# Editing an antibody Fv against a bacterial DUF2591 protein

The site on this bacterial DUF2591 domain-containing protein mixed many carboxylates with tryptophans and serines. A binder had to cover the aromatic rings while giving the charged and polar groups partners in place of the water it displaced. All structures and outcomes below were computed, and none came from an assay.

Target sequence: MGWEMHITRAESWSESETQPIGSEEWVQRVNQDEELAFDRRNGEFYALWKGQETCWLEWRDGEIYSKSPAEPLYCKMLEIAATLKAQVRDDDDRLYLLPGDLLNPSWATPEAKPSLMQKITGFFKK

Starting Fv: VH: EVKLVESGGGLVKPGGSLKLSCAASGFTVSKHSISWVRQTPEKRLEWVVSIIGDGTANYLDSVKGRFTVSRDNARNILYLQMTSLRSEDTAMYFCARLVKTAGSHRTRSWVWGAGTSVTVSS VL: DVLMTQTPLSLPVSLGDQASISCRSSQTLLNEHGENKLDWFLQKPGQSPKLLIYKASNRASGVPDRFSGSGSGTDFTLKISRVEAEDLGVYYCFQSLTTTFTFGGGTKLEIK

Structure prediction before any mutation:
């Protein structure tokens, strides 16, 4: 039923209130970004990207979300998530990491498993 | 959809122990906050404990040190280990989860199990 | 813990009456974002509690518009404009502002 993309710190977007992005962090992030501006007609925390009515982002309940973003807005969401130490997930909590994941998501590729080198590298990241 | 089924209740003496189970389906217990809530014979509701996605647990003061919540992610089960039980712990114990949906019509609801009865009596 | 006090404890009504239930908290339930972390539940006999109102004034999905919530900070009110038989049961207010959530003591809505 949902087609939203979420910038969240939680493993499930619906749990964002327990691991929130603060509204003050969002306000600061929008105010520091020349491409974003609040549009108070649609709510206190509703922002437009590049002034485009169809390219919006809204903070609610500890997350930032948009509906069915096209690739340019999706890539902007990846950028915002990185600066907020958060991740992009869809309604099913599937993780999106790269620009290409919107059209060719890695979780849709059968039998995609981490290589041995990726497992070893993951160990050293601790 | 999201379902919660409690089990493990029974009659125990004061000072005894009991372990409750909450079997979850329709979601992964490791990714969602789940709570134990109890209702006393007098119909008072008490939020006993919540465990959130990162494993942090927040307990009712009167049960701290006596109750421990835990998860078995492989079986998708939430547990409540109760020790040093007292007569005031007598209640129907429910597990409960907040469910939100995305989309044009965002919704918010609480899903509860049917509960399991715990009686602490000498 | 946040103390939640409901009044009255029992509210006898006739069908079609307006009903009003009060909830007072020992501290403000308004969070830093201007939201009241106050919900209302109804528990009908033999059932689990069901969410009616969240964040003081928002009706949950499927809740009739004869239910309304109001108030802010420490004082909150649930109103039922025209009581129907299906509305009978016990009403609870509930706060989720602090890490330890608490319920009010309940208000039993019953027929005179």
């Amino acid at each position: 039923m949902g087609w939203e993309m979420h910038i969240t710190r939680a493993e499930s977007w619906s749990e964002s209130e327990t691991q929130p992005i603060g509204s003050e962090e969002w306000v600061q992030r929008v105010n520091q970004d020349e491409e974003l501006a609040f549009d108070r007609r649609n709510g206190e925390f509703y922002a437009l990207w590049k002034g485009q009515e169809t390219c919006w982002l809204e903070w609610r309940d500890g997350e930032i979300y948009s509906k069915s973003p096209a690739e340019p807005l999706y890539c902007k969401m990846l950028e915002i998530a990185a600066t907020l130490k958060a991740q992009v997930r869809d309604d099913d909590d599937r993780l999106y990491l790269l620009p290409g994941d919107l059209l060719n998501p890695s979780w849709a590729t059968p039998e995609a498993k981490p290589s041995l080198m990726q497992k070893i590298t993951g160990f050293f990241k601790k | 959809e999201v379902k919660l089924v409690e089990s493990g209740g029974g009659l125990v003496k004061p000072g005894g122990s009991l372990k409750l189970s909450c079997a979850a389906s329709g979601f992964t217990v490791s990714k969602h906050s789940i709570s134990w809530v109890r209702q006393t014979p007098e119909k008072r509701l008490e939020w006993v404990v919540s465990i959130i996605g990162d494993g942090t647990a927040n307990y009712l003061d009167s049960v701290k040190g006596r109750f421990t919540v835990s998860r078995d992610n492989a079986r998708n089960i939430l547990y409540l280990q109760m020790t040093s039980l007292r007569s005031e712990d007598t209640a129907m114990y429910f597990c409960a989860r907040l469910v939100k949906t995305a989309g044009s019509h965002r919704t918010r609801s609480w899903v509860w199990g049917a509960g399991t009865s715990v009686t602490v009596s000498s | 813990d946040v103390l939640m006090t409901q009044t009255p404890l029992s509210l006898p009504v006739s069908l079609g009456d307006q009903a009003s239930i009060s909830c007072r908290s020992s501290q403000t339930l308004l969070n830093e974002h201007g939201e009241n972390k106050l919900d209302w539940f109804l528990q009908k006999p033999g059932q689990s509690p069901k969410l009616l109102i969240y964040k003081a004034s928002n009706r949950a999905s499927g809740v009739p518009d004869r239910f309304s919530g109001s108030g802010s900070g420490t004082d909150f009110t649930l109103k039922i404009s025209r009581v129907e038989a299906e509305d009978l049961g016990v009403y609870y207010c509930f706060q989720s502002l602090t890490t330890t959530f608490t319920f009010g003591g309940g208000t039993k809505l019953e027929i005179k």

Binder residues carry the prefix HC (heavy chain) or LC (light chain), and unprefixed residues belong to the target. Numbering runs sequentially along each chain and follows no antibody scheme. Each round was built on and compared with the current lead, initially the starting Fv.

Round 1. HC K100N + HC G103K altered CDR-H3. HC K100 had lain against W13 and S14 and formed a salt bridge with E17, while the backbone of HC G103 had hydrogen-bonded to E4. Predicted binding deteriorated sharply, and the variant could not be placed reliably. Asparagine lacks the charge and reach of lysine, and a side chain at HC 103 may have crowded the loop, but the two effects could not be separated.

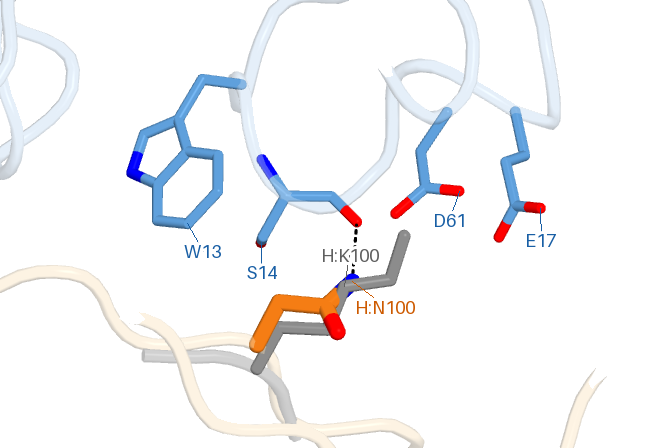
HC K100N near W13, S14, E17 and D61, with the old side chain in gray, the new one in orange and target residues in blue. Here and below, any dashes link polar atoms that lie close in one sampled model; the text counts only contacts that most of the models share.

Round 2. HC S33N + HC S104G + HC R106S spanned CDR-H1 and CDR-H3. HC S33 had hydrogen-bonded to E15 through both backbone and side chain, and HC S104 had grazed K67. HC R106 had paired with E4 and E63 and rested on Y65, close to the like-charged R60. This form was predicted to grip the target far less tightly, and no dependable binding geometry emerged. Plausibly, asparagine fitted poorly beside E15, and serine was too short to replace the arginine's contacts.

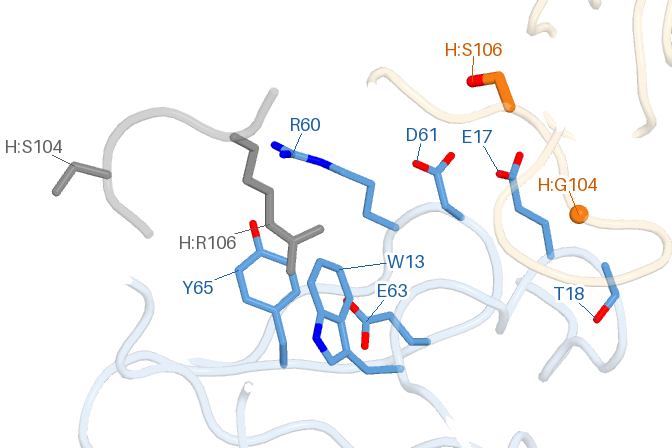
HC R106S and HC S104G near W13, R60, E63 and Y65, with the variant laid onto the earlier design's pose.

Round 3. HC S33Y + HC R106E replaced the serine that held E15 and the arginine that bridged E4 and E63. Affinity was estimated to be far below that of the current lead, and the docking was again uncertain. A glutamate facing those acids would be expected to repel them, and tyrosine may have been too large for the serine's place.

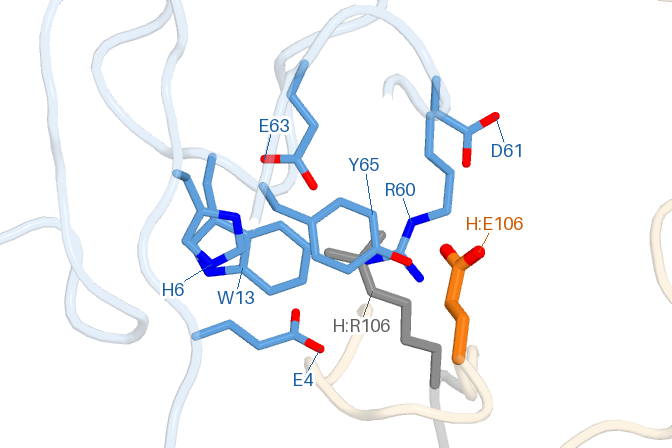
HC R106E near E4, R60, E63 and Y65.

Round 4. HC K31D + HC I52V + LC H33R touched three loops. HC K31 had brushed E11, S12 and E15, and HC I52 in CDR-H2 had rested on T18. LC H33 in CDR-L1 had hydrogen-bonded to S23 and lain against it and W59. The edits greatly weakened predicted binding and left no trustworthy model of the complex. The aspartate added negative charge near glutamates, and the long arginine may have been unable to reproduce the histidine's close fit.

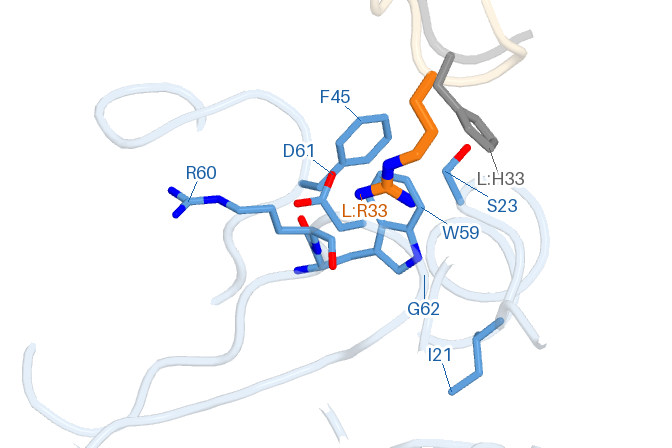
LC H33R near S23, F45, W59 and D61, with the variant laid onto the earlier design's pose.

Round 5. HC S30K + HC K31M + HC D54L changed the rim of the interface. HC S30 had only skimmed E11, HC K31 had skimmed E11, S12 and E15, and HC D54 had skimmed Q19. The computed effect on binding was negligible. HC M31 settled against E11 and D93, HC K30 stayed marginal, and HC L54 found no lasting partner. These positions apparently contributed little, and the edits were not kept.

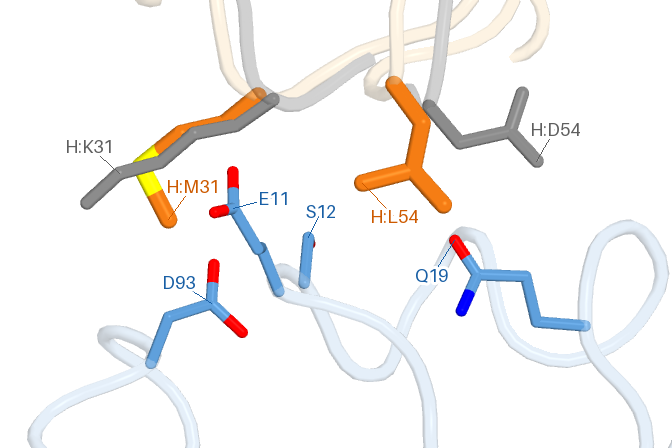
HC K31M and HC D54L near E11, S12, Q19 and D93.

Round 6. HC S33A + HC A102G + LC H33W replaced the serine bonded to E15, the alanine touching E4 and W13, and the histidine at S23 and W59. Our model estimated that binding diminished. HC A33 kept only the backbone bond to E15, and HC G102 made scant contact. LC W33 lay against W59 and D61 but lost S23. HC R108 gained a salt bridge with D61, which seemingly did not offset the lost hydrogen bonds and packing.

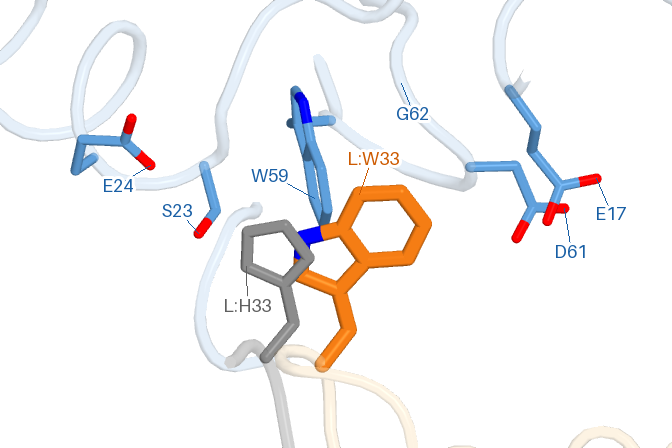
LC H33W near S23, W59 and D61.

Round 7. HC K31A + HC R106K + HC R108T changed the peripheral lysine near E11, S12 and E15, the arginine paired with E4 and E63, and the CDR-H3 arginine paired with E17. Relative to the current lead, predicted binding deteriorated. HC A31 remained peripheral, and neither HC K106 nor HC T108 held a steady contact. The Fv shifted, separating HC A102 from W13 and LC H33 from S23. Positive charge at HC 106 was evidently not enough here, although losing the bridge to E17 may have mattered as much.

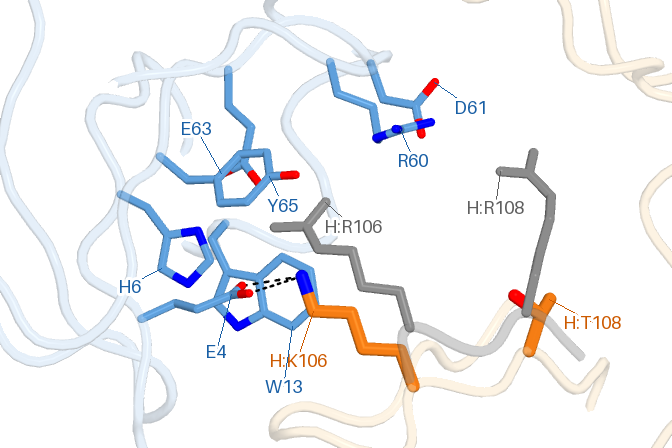
HC R106K and HC R108T near E4, W13, R60, D61 and E63.

Round 8. HC T28P + HC R106F combined a CDR-H1 position that had no stable target contact with the arginine lying among E4, E63, Y65 and R60. This form was predicted to grip the target more tightly and became the current lead. HC F106 gave up the salt bridges and lay against W13 and R60. HC K100 gained a salt bridge with D61, and the backbones of HC G103 and HC S104 bonded to K67. An aromatic ring can pack with tryptophan and arginine without charge repulsion, which probably helped. HC P28 made no contact, but an effect on loop shape could not be excluded.

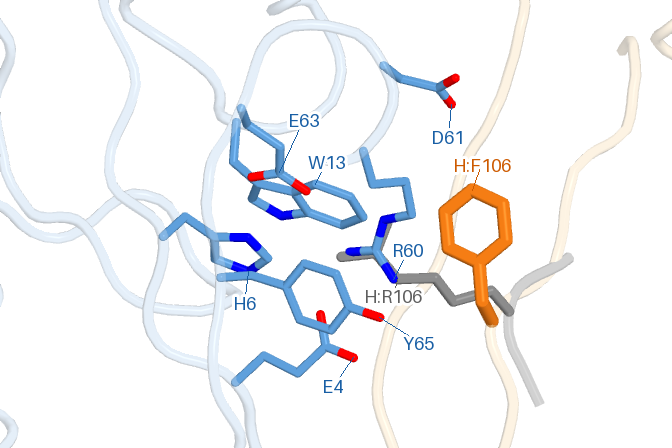
HC R106F near E4, W13, R60, E63 and Y65.

Round 9. HC I34V + HC I52V shortened two isoleucines. HC I34 had no persistent target contact, and HC I52 only grazed T18 in the current lead. Estimated affinity stayed close to that of the current lead, and the edits were dropped. HC V34 remained out of contact, while HC V52 rested on T18. Both changes appeared tolerable, suggesting that the valine at HC 52 was not the main problem in round 4.

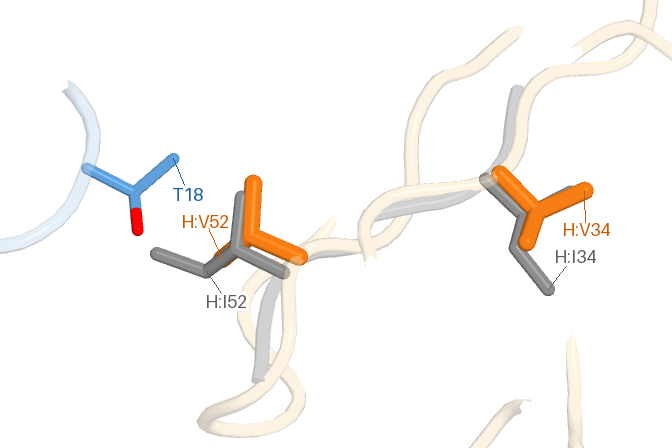
HC I52V and HC I34V, with T18 of the target.

Round 10. HC V29I + HC F106R + LC E35N changed a noncontacting CDR-H1 valine, the ring against W13 and R60, and a CDR-L1 glutamate close to the like-charged D61. Together they weakened predicted binding. HC I29 made no contact, and LC N35 only brushed D61. HC R106 regained E4, E63 and Y65 but again crowded the charge of R60. The bridge from HC K100 to D61 and the backbone bonds to K67 disappeared. This was consistent with a benefit from the ring, though the reversal was not tested alone.

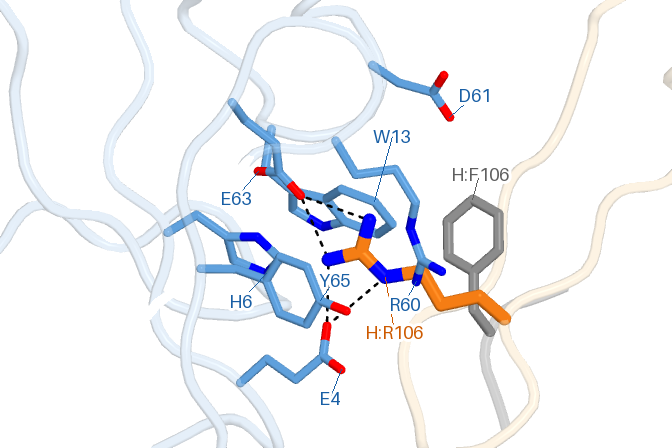
HC F106R near E4, W13, R60, E63 and Y65.

Round 11. HC H32L + LC H33D replaced two histidines. HC H32 in CDR-H1 had lain against E15, and LC H33 had touched G22, S23 and W59, with a hydrogen bond to S23. The pair was predicted to be neutral and was not retained. HC L32 still touched E15, which gained a salt bridge with HC R97. LC D33 bonded to both backbone and side chain of S23 and stayed against W59. A short hydrogen-bond acceptor therefore seemed an adequate substitute for histidine, even on an acidic target.

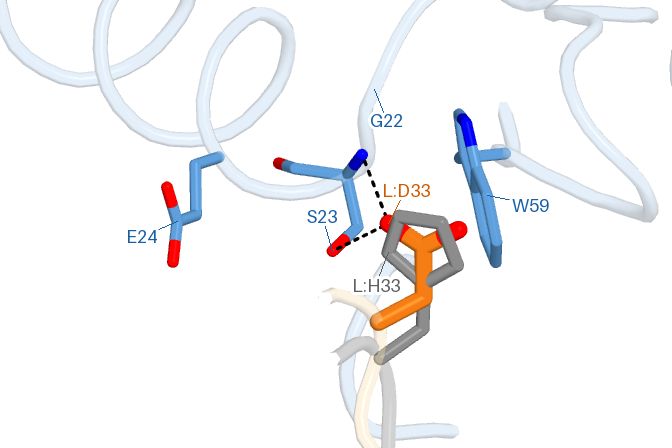
LC H33D near G22, S23, E24 and W59.

Round 12. HC G103E + LC H33V replaced the glycine whose backbone bonded to K67 and the histidine at G22, S23 and W59. Our model estimated that binding fell steeply. HC E103 merely grazed M1, and LC V33 touched F45 and W59 but left S23 without its bond. CDR-H3 made new contacts with S14 and D91 but lost its bonds to K67, the bridge from HC K100 to D61, and the packing of HC A102 on E4. Both charges had now fared badly at HC 103, suggesting a need for glycine's size or flexibility, although other edits accompanied each.

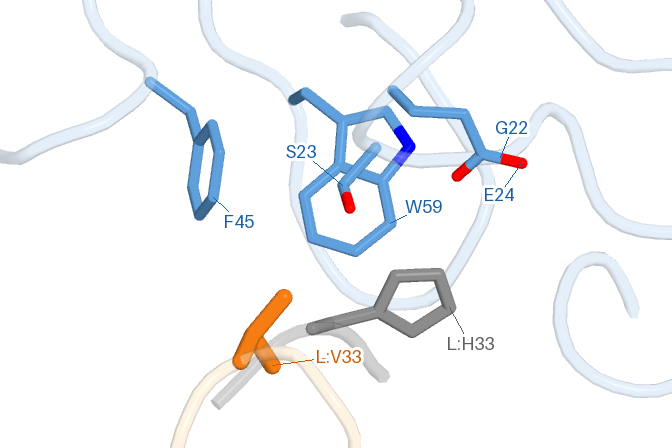
LC H33V near G22, S23, F45 and W59.

Round 13. HC T101D + HC F106R + LC H33D changed a CDR-H3 threonine that skimmed W13, the ring against W13 and R60, and the histidine at S23 and W59. Predicted binding persisted essentially unchanged, so the current lead stood. HC D101 remained marginal, and HC R106 returned to E4, E63 and Y65, near R60. LC D33 again bonded to the backbone and side chain of S23, though close to E24. HC K100 traded D61 for the backbone of S14. The contacts did not clearly explain why restoring arginine carried no net cost here, unlike in round 10.

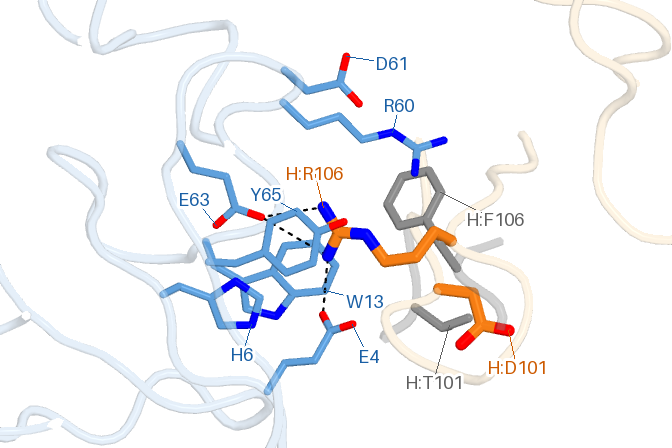
HC F106R and HC T101D near E4, W13, R60, E63 and Y65.

Round 14. HC A102P + HC F106Y + LC H33D replaced the alanine touching E4 and W13, the ring against W13 and R60, and the histidine at G22, S23 and W59. This form was predicted to grip the target far more tightly and became the current lead. HC P102 lay against W13 and D91. HC Y106 kept the ring contacts and added a hydrogen bond to D61, while LC D33 held S23 and W59. HC K100 exchanged D61 for the backbone of S14, the bonds to K67 were lost, and HC G103 bonded to E4 again. Proline may have stiffened the loop while the tyrosine hydroxyl anchored it. Because LC H33D had appeared in two neutral variants, the CDR-H3 edits were the likelier cause, but none was isolated.

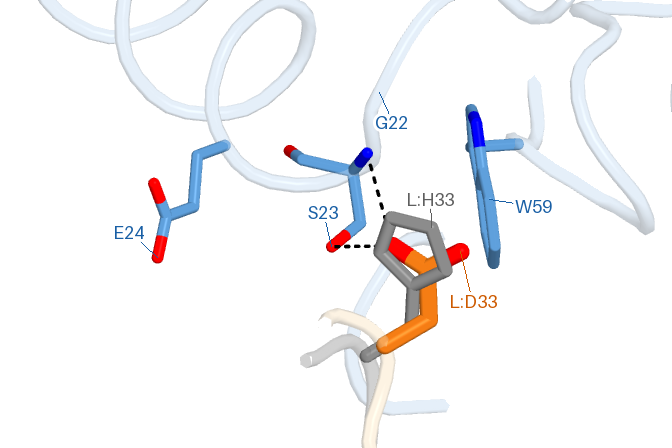
LC H33D near G22, S23, E24 and W59.

The round 14 variant was the best overall. It differed from the start by HC T28P + HC A102P + HC R106Y + LC H33D, had a confidently modelled interface, and was predicted to bind far better.

Final Fv: VH: EVKLVESGGGLVKPGGSLKLSCAASGFPVSKHSISWVRQTPEKRLEWVVSIIGDGTANYLDSVKGRFTVSRDNARNILYLQMTSLRSEDTAMYFCARLVKTPGSHYTRSWVWGAGTSVTVSS VL: DVLMTQTPLSLPVSLGDQASISCRSSQTLLNEDGENKLDWFLQKPGQSPKLLIYKASNRASGVPDRFSGSGSGTDFTLKISRVEAEDLGVYYCFQSLTTTFTFGGGTKLEIK

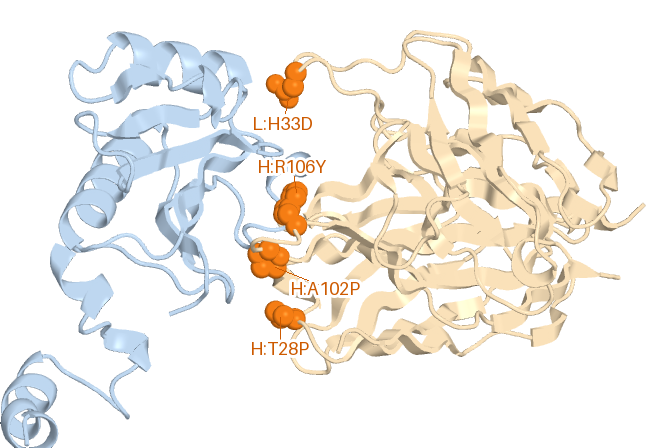
The whole final complex, with the target in pale blue, the binder in pale orange and side chains that differ from the start as orange spheres.

The predictions favored a binder that covered W13 while pairing with the surrounding acids, though individual preferences were inferred from combined edits. In CDR-H3, this meant proline at HC 102, glycine at HC 103, and an aromatic ring at HC 106 against W13 and R60, with tyrosine also reaching D61. Positive side chains served the acids: HC K100 and LC K37 at E17, LC K55 at D61, and HC R108 at both. Compact hydrogen-bonding residues suited the flanks, with serine at HC 33 for E15 and aspartate or histidine at LC 33 for S23. The predictions argued against removing the charges at HC 100 or HC 108, placing a charged side chain at HC 103, or using serine, glutamate or lysine at HC 106. They also disfavored replacing HC S33 or putting arginine, tryptophan or valine at LC 33, while edits confined to the rim offered little.